A loop leucine, lying among proline, methionine and phenylalanine side chains, marked the hydrophobic patch at this site on the probable cyclase otaY from Aspergillus niger. The binder was a 90-residue minibinder. All structures and binding outcomes here were computed, and none was measured.

Target sequence: MDLKSRAETFLTTIVNRRETASIEHYLHPDAQFKHNDLPSMSTAELLAFWPQVLDESPDFRVQILATIAEGLRVWVYSRVEGRLGKGVMDDVHMLEFDGNGLLIRSRGIQREVVEEMEK

Starting binder: MSKLEKRIEEAVELIAEVFKEQGFSPKEAKKLARKAVEFAMKEGAYNKEIVKKFLKKMIEENPEYAKLKAVGAYAPMIANVLKRKIKESQ

A model of the two together, with the target as the first chain:
Amino acid sequence: MDLKSRAETFLTTIVNRRETASIEHYLHPDAQFKHNDLPSMSTAELLAFWPQVLDESPDFRVQILATIAEGLRVWVYSRVEGRLGKGVMDDVHMLEFDGNGLLIRSRGIQREVVEEMEK
Amino acid sequence: MSKLEKRIEEAVELIAEVFKEQGFSPKEAKKLARKAVEFAMKEGAYNKEIVKKFLKKMIEENPEYAKLKAVGAYAPMIANVLKRKIKESQ
Repeated sequence: MDLKSRAETFLTTIVNRRETASIEHYLHPDAQFKHNDLPSMSTAELLAFWPQVLDESPDFRVQILATIAEGLRVWVYSRVEGRLGKGVMDDVHMLEFDGNGLLIRSRGIQREVVEEMEK
Repeated sequence: MSKLEKRIEEAVELIAEVFKEQGFSPKEAKKLARKAVEFAMKEGAYNKEIVKKFLKKMIEENPEYAKLKAVGAYAPMIANVLKRKIKESQ
């Protein structure tokens, strides 16, 4: 099972293709999703969350920059833009799959890209 | 501090993280979170609809808070915090 491609397809299907209904089959029903310092979301909460984000952010896009996989864990580093109320973001999704290829846990760290200037 | 007051502060801390995620300062995020808790308690309702009503009210009264529109996606999360910390505390 190619979990790198599965993880990348999961993210780009949601964001770039905006096909949120198709992602339910990637998710374990008891999964937990943690983003930054927010309370964890259940699978049901995540499925309700993405359609609303996409409706509010018509320009929301993700660009995969790097993916590293080990066993059932995949870390996806990406550049995110177009999210309502946010600038360009660097994003790392640390995904964990079960033996059937269902996402059972994720930890997302996302922060705004800060351009550093020398005087 | 009463049991309810402790639960209110816990809810405020958790909900403030949502506003901080949208770029509000820690101080402003906590202020908005407290107002959200107070609004739900005054209305006697702890669901995503009451949270969305609060956000709409804040935007209408403070046009500079337009970015609160994006907090709407988190309304179910905020409602769950309110239910666990406030509604179920009694």

That leucine, target Leu38, met both helix 1 and helix 4 of the starting binder. Each mutant was made from the best binder so far, called the reference, and compared with it.

## Mutant 1: E21K+Y74N+M77I

Binder Glu21, on helix 1, had hydrogen-bonded to target His35 and Asn36, touched Leu38, and held Lys86 by a salt bridge and a backbone hydrogen bond. On helix 4, Tyr74 had contacted target Leu38, Phe49 and Arg83, and Met77 had covered target Leu38, Pro39 and Met41.

With these swaps introduced, what we saw was far looser predicted binding. No reliable pose emerged. Reversing a charge beside target Lys86 and removing an aromatic ring were both plausible causes.

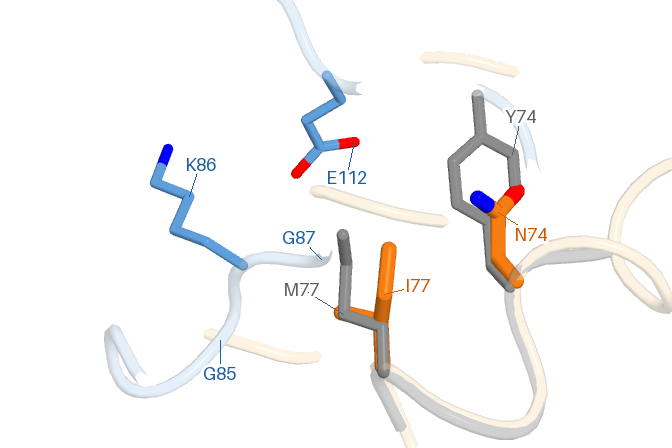
M77I and Y74N near target Gly85, Lys86, Gly87 and Glu112 (blue), with old side chains gray, new ones orange, and the old binder overlaid on the new pose. The close-ups each come from a single predicted structure, whose polar contacts are dashed; the discussion ignores those that don't recur across predictions.

## Mutant 2: E17W+E21L+G72S

On helix 1, Glu17 had rested against the like-charged target Asp37, and Glu21 had made its polar contacts. On helix 4, Gly72 had formed a backbone hydrogen bond with target Gln52.

The swaps were predicted to render the binder far less potent at binding than the reference. Its placement was too uncertain for contacts to explain the loss.

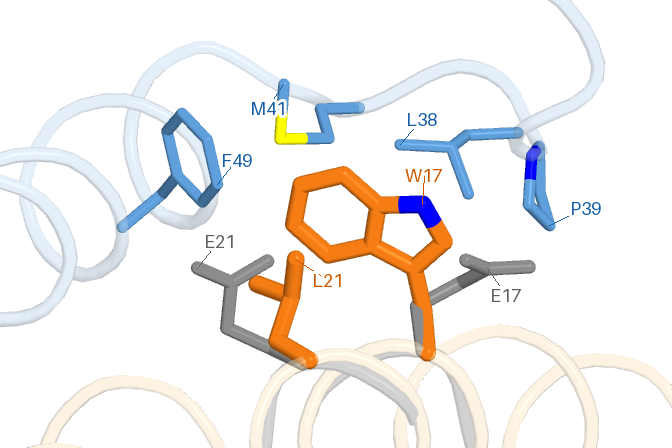
E21L and E17W with target Leu38, Pro39, Met41 and Phe49, the old binder overlaid on the new pose.

## Mutant 3: E21A+P76Y

These swaps trimmed binder Glu21, the partner of target Lys86, and replaced helix 4 Pro76, which had only grazed target Glu45.

Predicted binding afterwards: about unchanged, so the reference stayed. Ala21 kept only the backbone bond to target Lys86, while Tyr76 spread over target Glu45, Ala48, Phe49 and Gln52. Binder Tyr74 lost its packing against target Leu38 and Phe49. Gains and losses may have cancelled.

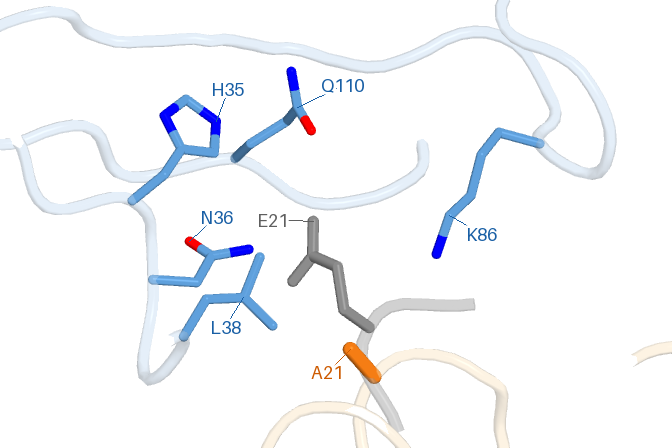
E21A with target His35, Asn36, Leu38, Lys86 and Gln110.

## Mutant 4: A70F+A73Y+Y74F

Along helix 4, Ala70 had touched target Leu84, Ala73 had nestled against target Phe49 and Gln52, and Tyr74 had hydrogen-bonded to target Arg83.

Under these swaps, modelled binding was far worse, with no dependable pose. Two rings may not have fitted where methyl groups had sat, though the lost hydroxyl could also have mattered.

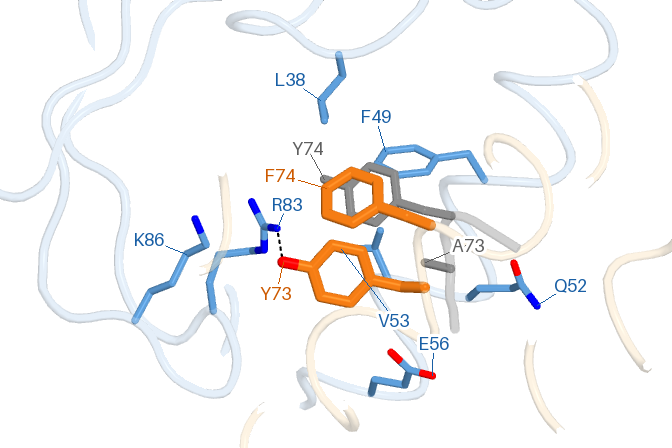
A73Y and Y74F with target Leu38, Phe49, Gln52 and Arg83.

## Mutant 5: A70G+G72F

Binder Ala70 gave up the methyl beside target Leu84, and Gly72, backbone-bonded to target Gln52, acquired a ring.

This mutant was predicted to engage the target more strongly than the reference, and replaced it. Gly70 only brushed target Glu56, Arg83 and Leu84, and Phe72 hardly reached target Gln52 and Glu56. Binder Gln22 gained a hydrogen bond to the backbone of target Leu84. The binder may have settled better against that loop, but neither swap was tested alone.

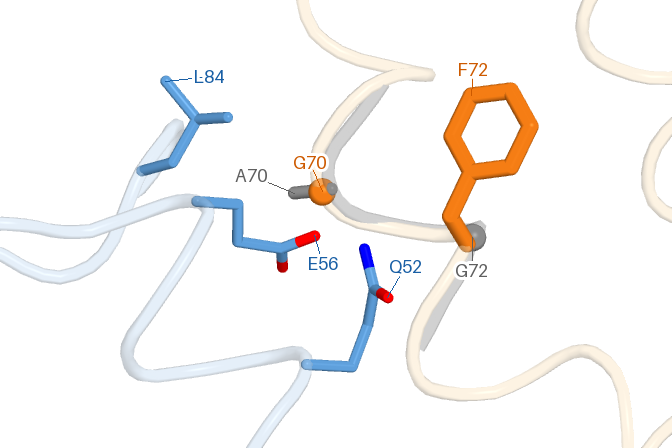
A70G and G72F with target Gln52, Glu56 and Leu84.

## Mutant 6: Q22F

This swap removed the helix 1 amide that had just bonded to the backbone of target Leu84.

Versus the reference, Q22F was predicted to be the stronger binder, and it was carried forward. Phe22 lay against target Gly85 and Lys86. Glycine leaves its backbone exposed and lysine has a long hydrocarbon stem, so this loop probably offered a good surface for a flat ring.

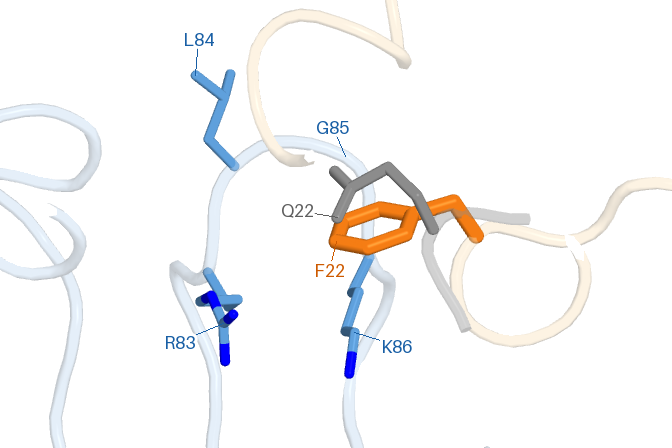
Q22F with target Arg83, Leu84, Gly85 and Lys86.

## Mutant 7: L14E+G70A+F72N

Leu14, on helix 1, had no lasting target contact in the reference. Binder Gly70 had skimmed target Glu56, Arg83 and Leu84, and binder Phe72 had grazed target Gln52 and Glu56.

Introducing the swaps gave looser computed binding, and the mutant was dropped. Glu14 scarcely reached target Pro39, Ala70 met target Leu84 again, and Asn72 made a backbone bond with target Gln52. Binder Glu21 lost packing against target Asn36 and Leu38. The restored methyl was a possible cause.

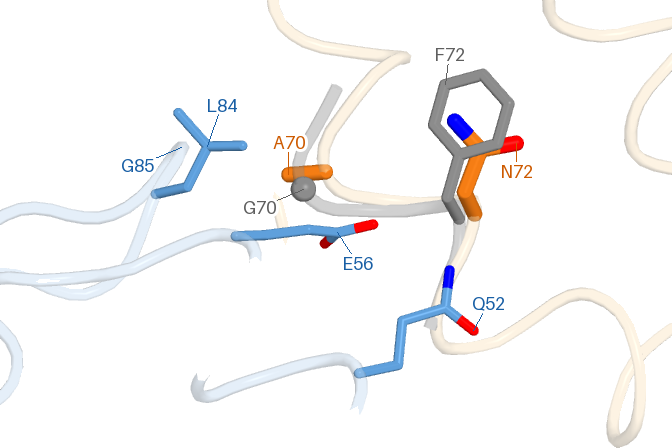
G70A and F72N with target Gln52, Glu56, Leu84 and Gly85.

## Mutant 8: L14E+F72N+P76L

The swaps at binder Leu14 and Phe72 returned, now with Gly70 retained and a change at Pro76, which had no steady partner.

Together they were predicted to render the binder slightly more potent at binding, making this the reference. Leu76 packed against target Glu45 and Ala48, Asn72 leaned on target Gln52, and Glu14 again just reached target Pro39. Binder Lys52, on helix 3, gained a hydrogen bond to target Gln52. Leucine may have helped by adding contact and suiting a helix better than proline, although its effect was not isolated.

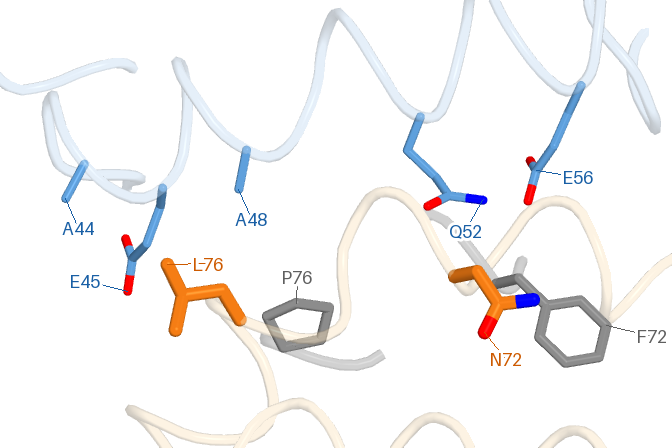
F72N and P76L with target Ala44, Glu45, Ala48, Gln52 and Glu56.

## Mutant 9: F22V+M77F+N80Y

Binder Phe22 had covered target Gly85 and Lys86. On helix 4, Met77 had touched target Pro39, Met41 and Glu45, and Asn80 had hydrogen-bonded to that glutamate.

Computed binding after these swaps: greatly reduced. Without a trustworthy pose, the cause stayed open. Valine may have been too short for the loop, or the rigid rings too bulky on helix 4.

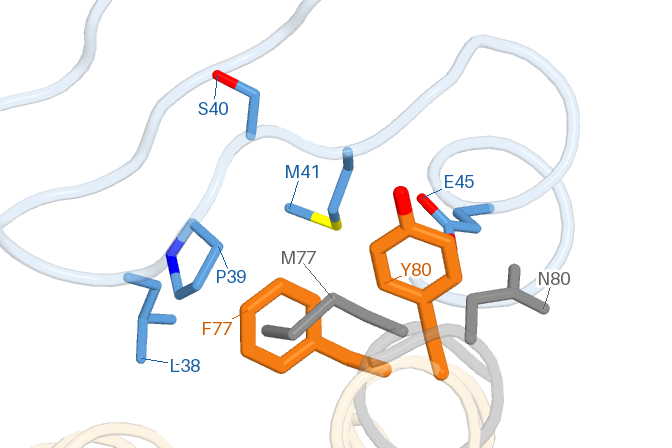
M77F and N80Y with target Leu38, Pro39, Ser40, Met41 and Glu45.

## Mutant 10: G70K

A long, positive side chain replaced binder Gly70, which had lightly touched target Glu56, Arg83 and Leu84.

Under G70K, predicted binding was worse. Lys70 packed against target Leu84 and hydrogen-bonded to its backbone, but binder Phe22 left target Gly85 and Lys86 for Leu84, and binder Lys52 lost its bond to target Gln52. A side chain here seemed to disturb more useful contacts than it made, consistent with the earlier alanine results.

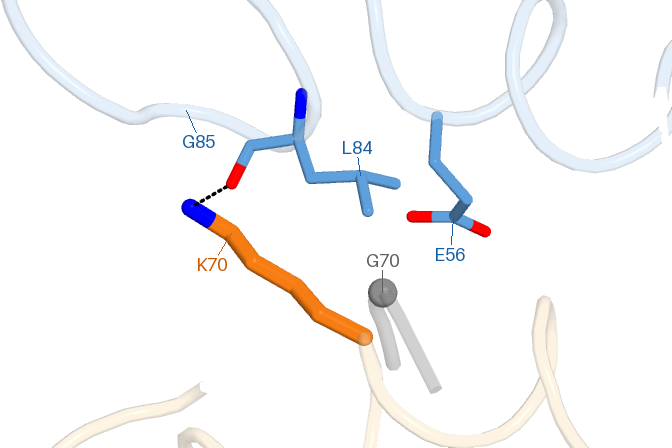
G70K with target Glu56, Leu84 and Gly85.

## Mutant 11: F22W+K69L+L76I

Binder Phe22 had rested on target Gly85 and Lys86, helix 4 Lys69 had brushed target Glu56 and Leu84, and binder Leu76 had met target Glu45 and Ala48.

As modelled, this mutant engaged the target far less strongly than the reference did. The pose moved, leaving Trp22 and Leu69 without stable contacts and Ile76 against target Ala48 and Gln52. Tryptophan may have been too large for the loop, though any of the swaps could have caused the shift.

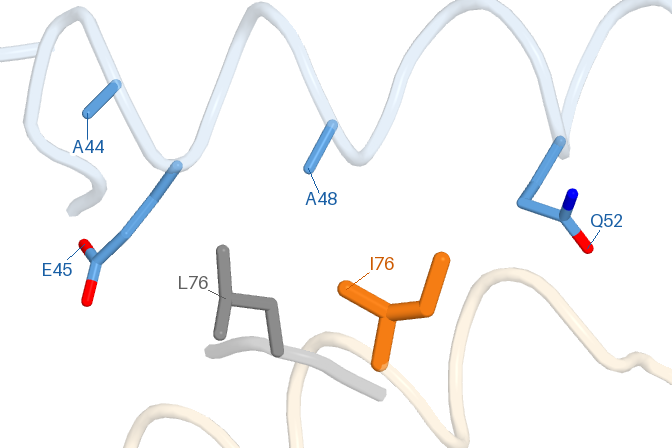
L76I with target Ala44, Glu45, Ala48 and Gln52.

## Mutant 12: Y74W

Binder Tyr74 had sat against target Leu38, Met41 and Phe49 while hydrogen-bonding to Arg83.

Versus the reference, Y74W was predicted to be about an equally good binder, and it was not adopted. Trp74 kept those hydrophobic partners and packed against target Arg83. That hydrogen bond therefore appeared replaceable, at least by a larger ring.

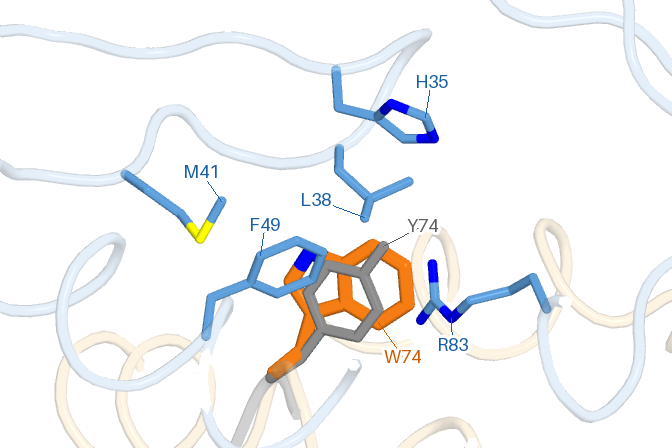
Y74W with target His35, Leu38, Met41, Phe49 and Arg83.

## Mutant 13: N72F+V81L

On helix 4, Asn72 had touched target Gln52, and Val81 had touched target Pro39.

Once the pair was introduced, we saw far looser predicted binding and no credible pose. Because binder Phe72 had been tolerated earlier, suspicion fell on the longer Leu81, although the surrounding sequence had since changed.

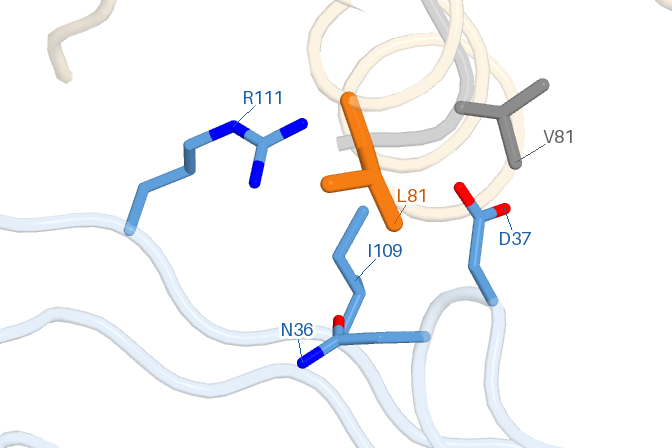
V81L with target Asn36, Asp37, Ile109 and Arg111, the old binder overlaid on the new pose.

## Mutant 14: Y74M

A flexible thioether replaced binder Tyr74, which had contacted target Leu38, Met41, Phe49 and Arg83.

Y74M was expected to render the binder less potent at binding than the reference. The binder shifted, Met74 found no consistent partner, and binder Glu21 lost both bonds to target Lys86. Since tryptophan had been tolerated, this patch seemed to need a broad ring, beyond hydrophobicity alone.

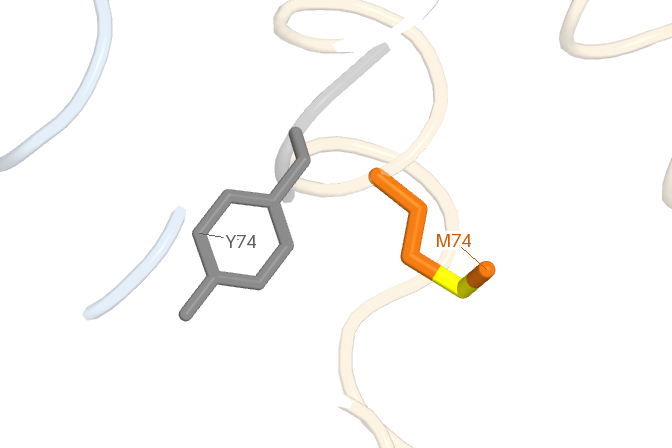
Y74M, with the old binder overlaid on the new pose and no target residue near enough to draw.

## The resulting design and the site's preferences

Mutant 8 was the overall best, differing from the start by L14E+Q22F+A70G+G72N+P76L. It was predicted to bind far better than the start, with moderate confidence in its interface.

Final binder: MSKLEKRIEEAVEEIAEVFKEFGFSPKEAKKLARKAVEFAMKEGAYNKEIVKKFLKKMIEENPEYAKLKGVNAYALMIANVLKRKIKESQ

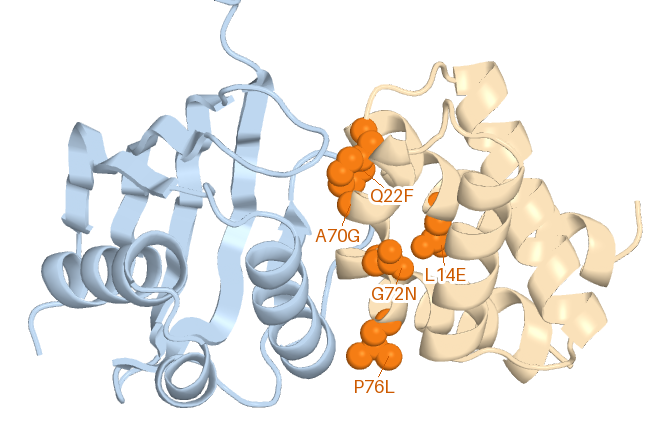
The whole final complex, with the target pale blue, the binder pale orange, and side chains that differ from the start as orange spheres.

The predictions favored an aromatic ring, tyrosine or tryptophan, at binder position 74 over target Leu38, Met41 and Phe49. They also favored binder Phe22 against target Gly85 and Lys86, and glycine at binder position 70. Single swaps supported each preference.

Evidence elsewhere came from combined swaps and was less certain. The favored binder placed small Ala73 against target Phe49, flexible Met77 and compact Val81 against target Pro39, and nonpolar Leu76 against target Ala48. Polar binder residues bordered these: Asn80 met target Glu45, Asn72 and Lys52 met target Gln52, and Glu21 met target Asn36 and Lys86, though binder Ala21 was tolerated alongside Tyr76.

The predictions disfavored lysine at binder position 70 and methionine at 74. More tentatively, they argued against rings at 70, 73, 77 and 80, lysine or leucine at 21, valine or tryptophan at 22, and leucine at 81.